# Designing a nanobody against a DUF3047 protein

The target was a DUF3047 domain-containing protein from Gammaproteobacteria.

Target sequence: MTVILSIPAILPTTALAQTPTSFDPATIIGWERHSFSGETGYTLSQRNAHRGVRAECDEGSASGLVYREGIDLTRTPIIEWRWRIVEPISRGTPRQKSGDDYAARLYAVDEHPILRWRTRAMNYVSTTQAGVGDHWSNAYADQATMVAVDGSDEGAGWRTHRRNLREDFARFHDRDITEIDTLAIMTDCDDTDDRAEAIYGTIRLLGE

Starting nanobody, numbered sequentially: EVQLVESGGGLVQAGGSLRLSCVASGIISIFQVLAWYRQPPGNERDWVATIYFLGTDYADSVKGRFTVSRDNAKNTLYLQMNSLEPEDTATYYCWDYNRKIWGQGTLVTVSS

The predicted pose of the binder on its target:
């Protein structure tokens, strides 16, 4: 007498990592501070319709606010953010052309856990030194691609930007990514005669 | 042509501290990978520390005692060395991974 026990197949329930899909200014102001030079002033602005993270740079600084946790892009590959350029970087010399001096910058990082030189970044910048839609990398630091998303010549109003991070990493870094490791904002004015001021609004991860 | 120039080396007693500087003659991008190496007398050049975009890595022998940092406005890389030991005696070099260039070196001597 042979008894065949049929055990029903239990499909593994995969708990999806809880990835933030929105970062409001109150959340962003609590991000880790990171300095490349001096300290940019980051404060939470409580002004009416322009509430945001106010970044003030007037002493030749380059420092940012950094979120160092994985962000899943498989369902939400679109990053949408807004900023207001209160005082742009309007002076520059060609010899100071690097990725360092922007009144507003959002960057997304795909880190290599062991081979640090294989880290790649997208940098979305406000600049008067390039046309909207222009992109470039530093000849000696091709880990990052800059994309000019506005020129700050449209006045001091709010601007909303949207980029497909998976498409951009594929296009500019030849990588099919499903996650980024770091998201950050930075306002920099390493040229000591320049002042820069921007207000950063909510950052969202959206579906296509 | 970019050059790297180290300074800050010298003679120090064991347990002491020194800060080394490496000044580049050209712009250092925040995305560049920069490192410190050292060459003890009569030995090969050993890795000490690396600074990259948003992080640092250290050799086990210096972890907790040495700190690498930078000031991009000055195109300068630093190495803060604390709790120095005689085994830290070496010529210290900075390395720009992206440009593939070395500095000339600065000698650190740690006396017992």
């Amino acid at each position: 007498m042979t008894v065949i026990l049929s055990i029903p197949a239990i499909l593994p329930t995969t708990a999806l990592a809880q990835t933030p899909t929105s970062f409001d200014p109150a959340t962003i102001i609590g991000w880790e501070r990171h300095s490349f030079s001096g300290e940019t002033g980051y404060t939470l602005s409580q002004r009416n319709a322009h509430r945001g993270v106010r970044a003030e740079c007037d002493e030749g600084s380059a420092s940012g606010l950094v979120y160092r946790e994985g962000i899943d892009l498989t369902r939400t590959p679109i990053i949408e953010w807004r900023w207001r350029i209160v005082e742009p970087i309007s002076r520059g010399t060609p010899r100071q052309k690097s990725g360092d001096d922007y009144a507003a910058r959002l960057y997304a990082v795909d880190e290599h856990p062991i081979l640090r030189w294989r880290t790649r970044a997208m940098n979305y910048v406000s600049t008067t030194q390039a046309g909207v839609g222009d992109h470039w990398s530093n000849a000696y630091a091709d880990q990052a691609t800059m994309v000019a998303v506005d020129g700050s010549d449209e006045g001091a109003g709010w601007r909303t930007h949207r980029r497909n991070l998976r498409e951009d990493f594929a296009r500019f870094h030849d990588r099919d990514i499903t996650e980024i490791d770091t998201l950050a904002i930075m306002t920099d004015c390493d040229d000591t005669d320049d002042r820069a001021e921007a207000i950063y609004g909510t950052i969202r991860l959206l579906g296509e | 042509e970019v050059q790297l120039v180290e300074s800050g080396g010298g003679l120090v007693q064991a347990g002491g501290s020194l800060r080394l500087s490496c000044v580049a003659s050209g712009i250092i991008s925040i995305f560049q990978v920069l490192a410190w190496y050292r060459q003890p007398p009569g030995n090969e050049r050993d890795w000490v520390a690396t600074i990259y975009f948003l992080g640092t890595d250290y050799a086990d022998s210096v972890k907790g005692r040495f700190t690498v940092s930078r000031d991009n406005a000055k195109n300068t890389l630093y190495l803060q060395m604390n709790s120095l030991e005689p085994e830290d005696t070496a010529t210290y070099y900075c390395w720009d991974y992206n440009r593939k260039i070395w500095g000339q070196g600065t000698l650190v001597t740690v006396s017992s």

All structures and binding effects here are computed estimates that only experiments could confirm.

## Step 1. Positions 29, 30 and 98

The starting design, the first reference, received S to Y at position 29, I to L at 30 and N to W at 98. S29 had grazed the target, I30 had touched its F36 and D100, and N98 had hydrogen-bonded to its Y140 and Q143.

Predicted affinity was essentially unchanged, so the reference stayed. In a shifted pose, Y29 met target Y140 and W98 met A141, perhaps offsetting lost hydrogen bonds.

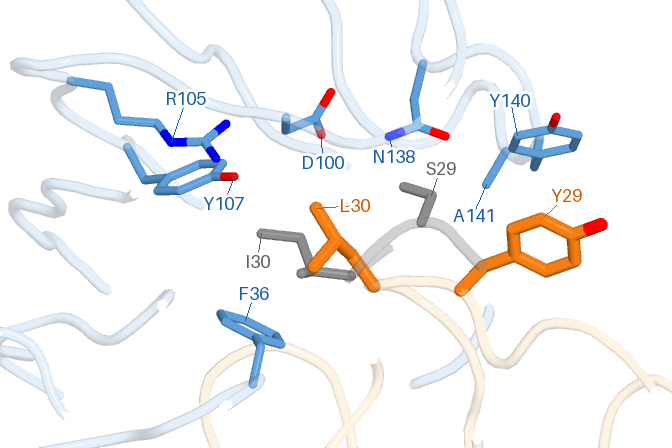
I30L and S29Y near target F36 and Y140, with old side chains gray, new ones orange and target residues blue. These views use one predicted model apiece and draw its polar contacts as dashes; some don't hold up in repeat predictions, and the text doesn't count them.

## Step 2. Positions 29, 31 and 97

The mutations were S to G at position 29, F to P at 31 and Y to D at 97. Beside the lightly engaged S29, F31 had rested on target N123 and A144, and Y97 on W117.

Computed binding went down sharply, and no reliable pose emerged. Glycine and proline may have disturbed CDR1, the first binding loop, but the effects could not be separated.

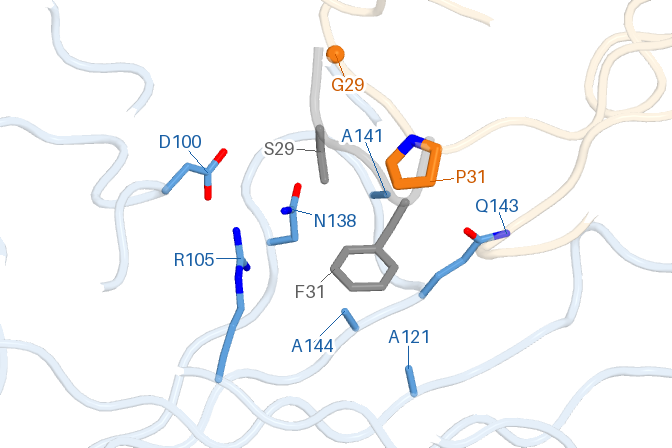
F31P and S29G near target N138 and A144.

## Step 3. Positions 30, 52 and 54

This step combined I to M at position 30, Y to W at 52 and L to G at 54. I30 had contacted target F36, Y52 had engaged R116, and L54 had lain against H34, V66 and T182.

Predicted affinity held level, leaving the reference in place. M30 additionally reached target R105, Y107 and M186, and W52 lay against R68 and R116, possibly compensating for glycine's minimal contact.

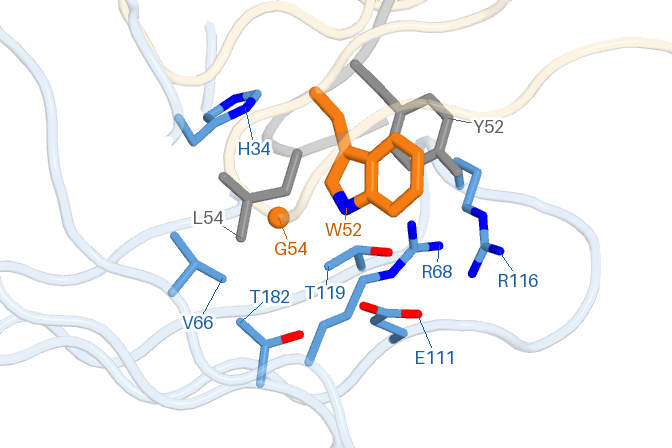
L54G and Y52W near target V66, R68 and R116.

## Step 4. Position 31

F to H at position 31 replaced the CDR1 ring that touched target N123 and A144.

Predicted affinity rose, and this design became the reference. H31 hydrogen-bonded to target Y107 and N138 while retaining contact with A144. A flat ring with polar nitrogens probably suited this partly polar site. Binder Y52 also gained a hydrogen bond to target E111.

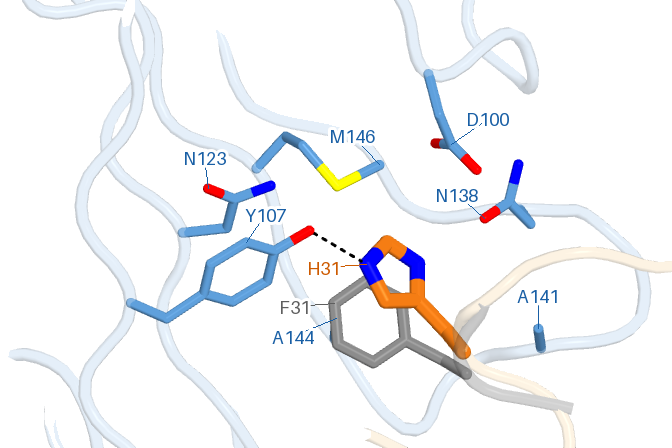
F31H near target Y107, N138 and A144.

## Step 5. Position 52

In CDR2, Y to N at position 52 removed a side chain that bonded to target E111 and leaned on R116 and T119.

The variant was predicted to bind far worse. N52 scarcely reached the target, and binder L54 lost target H34, F36 and V66. The large ring may have helped seat the whole loop.

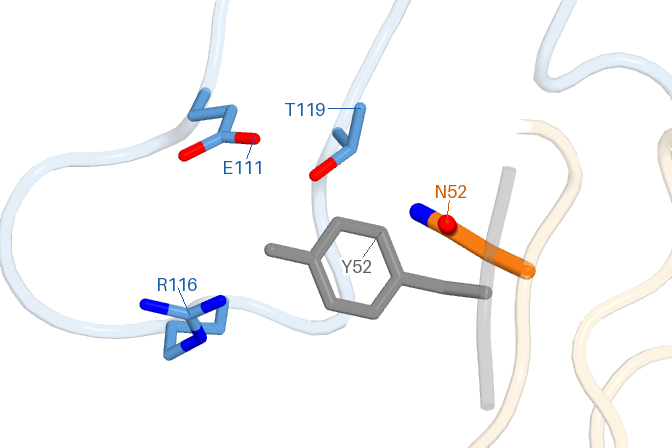
Y52N near target E111, R116 and T119.

## Step 6. Positions 31, 50 and 57

H to N at position 31 came with T to W at 50 and D to F at 57. H31 had bonded to target Y107 and N138, T50 had brushed R116, and D57 had formed a salt bridge with R116.

Predicted affinity was much lower. W50 reached target W117, but N31 lacked the N138 bond and F57 could not form a salt bridge. Either loss might have contributed.

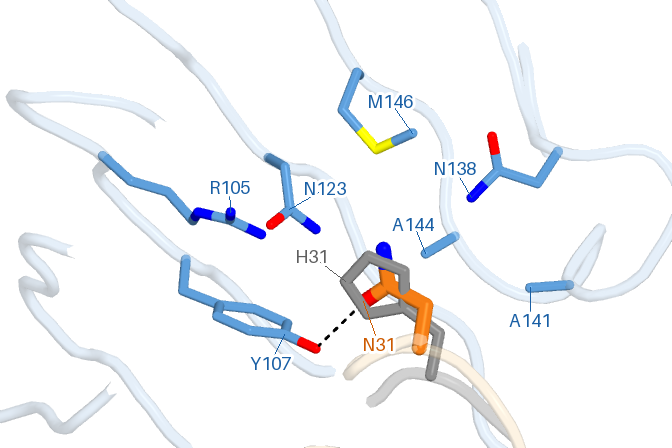
H31N near target Y107, N138 and A144.

## Step 7. Positions 29, 53 and 98

The reference received S to T at position 29, F to K at 53 and N to M at 98. S29 had bonded to target N138, and N98 to Y140 and Q143. F53 had sat among target F36, Y107, V109 and A121.

Computed binding went down steeply, with no dependable pose. Placing lysine's charge among largely hydrophobic residues was one plausible cause.

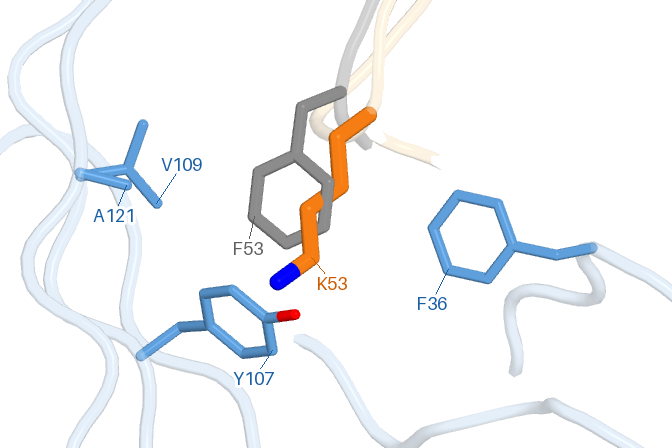
F53K laid onto the reference pose, near target F36, Y107, V109 and A121.

## Step 8. Position 57

D to Y at position 57 replaced the salt-bridge partner of target R116.

Predicted affinity fell substantially. Y57 touched R116 and bonded to target E111, but binder Y52 lost R116 and L54 lost target H34. Losing the charge, or crowding CDR2 with another ring, could have been responsible.

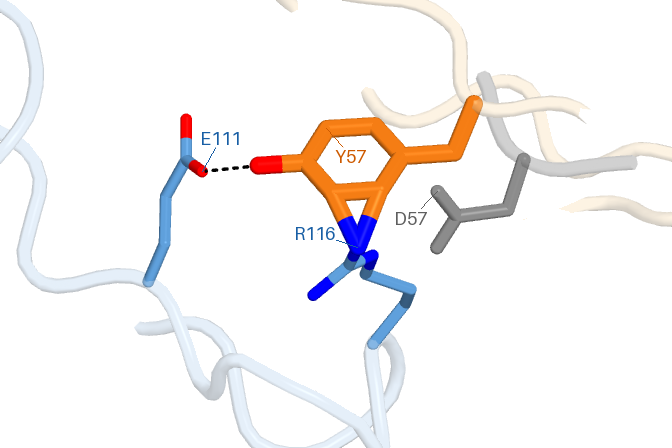
D57Y near target E111 and R116.

## Step 9. Position 32

Q to S at position 32 shortened a CDR1 residue that only skimmed target Y140 and A141.

Computed binding stayed about the same, and the mutation was set aside. Serine was equally peripheral, suggesting that glutamine contributed little.

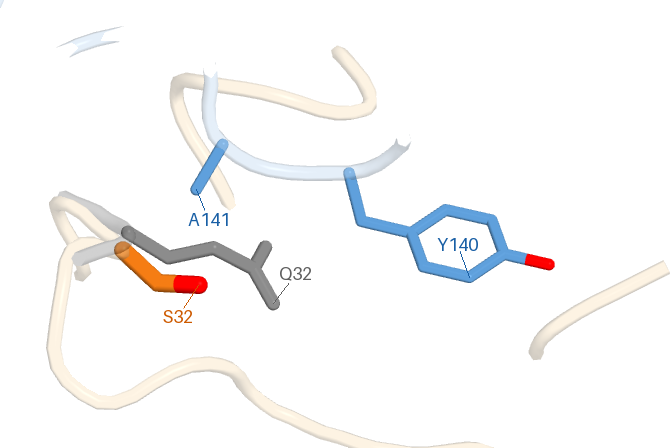
Q32S near target Y140 and A141.

## Step 10. Position 31

H to I at position 31 exchanged the ring bonded to target Y107 and N138 for a branched hydrocarbon.

The design was predicted to bind much worse. The pose moved, and I31 settled against target A121, Q143 and A144. Isoleucine offered neither a ring nor side-chain hydrogen bonds, so hydrophobic bulk alone appeared insufficient.

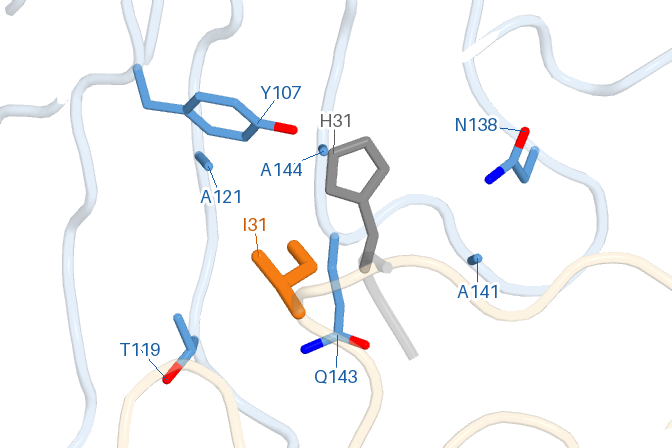
H31I near target Y107, N138 and A144.

## Step 11. Position 52

Y to D at position 52 put an acid in place of the ring contacting target E111, R116 and T119.

Predicted affinity fell sharply, and the pose was unresolved. As with asparagine, the short side chain probably could not replace the ring, and target E111 may also have repelled it.

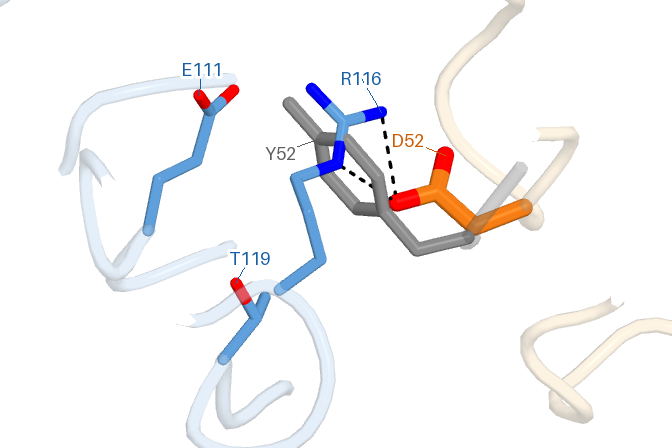
Y52D near target E111, R116 and T119.

## Step 12. Position 97

In CDR3, Y to D at position 97 removed a ring resting on target W117.

Predicted affinity barely moved, and the reference was retained. D97 hardly touched W117, but binder T50 and Y52 met it instead, perhaps compensating. Binder D57's salt bridge also disappeared, suggesting that its loss alone might not explain step 8.

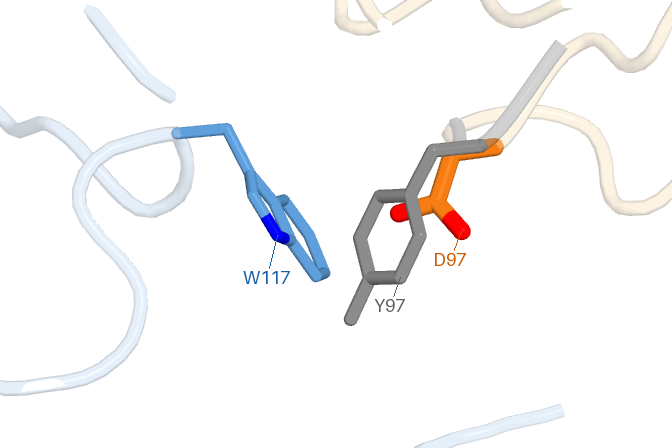
Y97D near target W117.

## Step 13. Positions 52, 98 and 99

The mutations were Y to T at position 52, N to Y at 98 and R to K at 99. Y52 had engaged target E111, R116 and T119, N98 had bonded to Y140 and Q143, and R99 had touched Y140.

Computed binding went far down, without a trustworthy pose. This fitted the other small replacements at position 52, although the CDR3 mutations could have contributed.

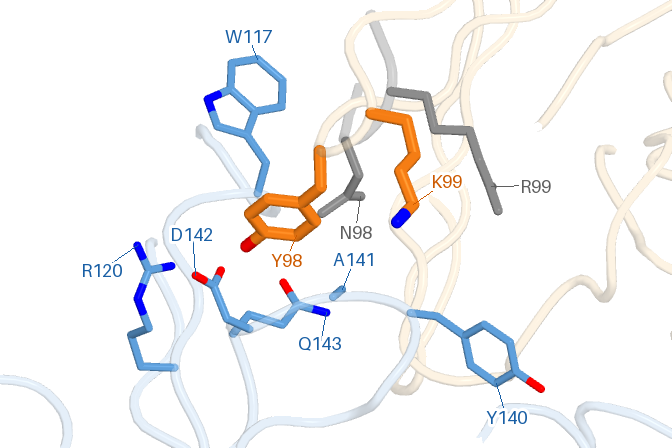
N98Y and R99K near target Y140 and Q143.

## Step 14. Positions 27, 32 and 53

I to N at position 27 accompanied Q to S at 32 and F to M at 53. I27 had lacked stable contacts, Q32 had grazed target Y140 and A141, and F53 had touched F36, Y107, V109 and A121.

Predicted affinity was higher, and all three mutations entered the new reference. N27 met target Y140. M53 contacted target Y107, T119, R120, A121 and Q143, and its backbone bonded to H34. Flexible methionine may have fitted better, but its effect was not isolated. S32 had been neutral alone.

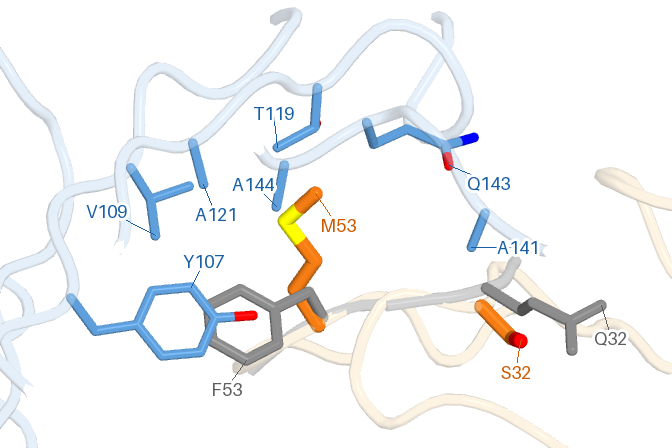
F53M and Q32S near target Y107, A121 and A141.

## Step 15. Position 54

L to F at position 54 enlarged a CDR2 side chain lying against target H34, F36, V66, Y107 and T182.

Computed binding went up, making this the reference. F54 kept those neighbors and added target V109 and A184, probably filling the hydrophobic patch more completely. Binder Y52 gained hydrogen bonds to target R68 and R116.

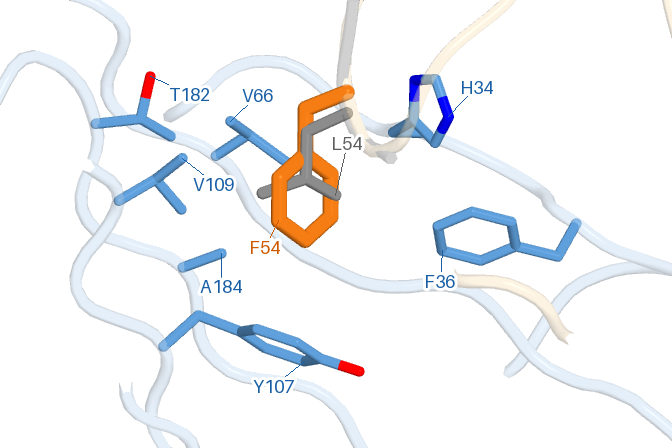
L54F near target F36, V66, V109 and A184.

## What the target favored

The best design carried N27, H31, S32, M53 and F54, and was predicted to bind far better than the start.

Final sequence: EVQLVESGGGLVQAGGSLRLSCVASGNISIHSVLAWYRQPPGNERDWVATIYMFGTDYADSVKGRFTVSRDNAKNTLYLQMNSLEPEDTATYYCWDYNRKIWGQGTLVTVSS

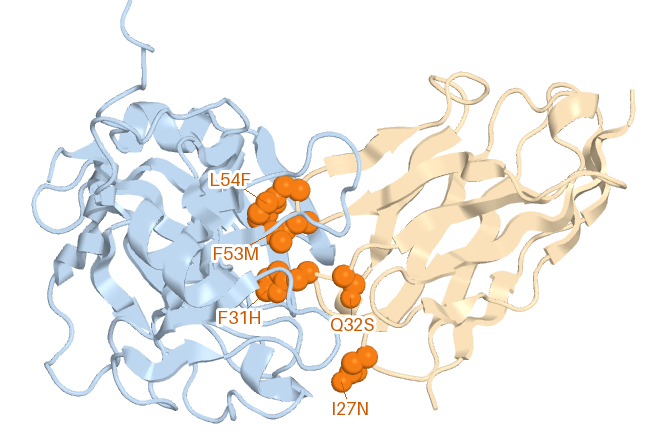
The final complex, with the target pale blue, the binder pale orange and side chains differing from the start as orange spheres.

The predictions favored hydrophobic side chains at binder positions 53 and 54, covering the target's strands around F36, V66, Y107 and V109. They favored histidine at 31, beside target Y107, and a large aromatic at 52, where tyrosine bonded to R68, E111 and R116. Binder D57 paired with target R116, N98 bonded to Y140 and Q143, and framework residues 70 to 72, never varied, held F36 and S37.

Binder positions 32 and 97 tolerated the substitutions tried singly. The predictions argued against small polar residues at 52, isoleucine at 31 and tyrosine at 57, and, less certainly because they came with other mutations, against proline at 31 and lysine at 53.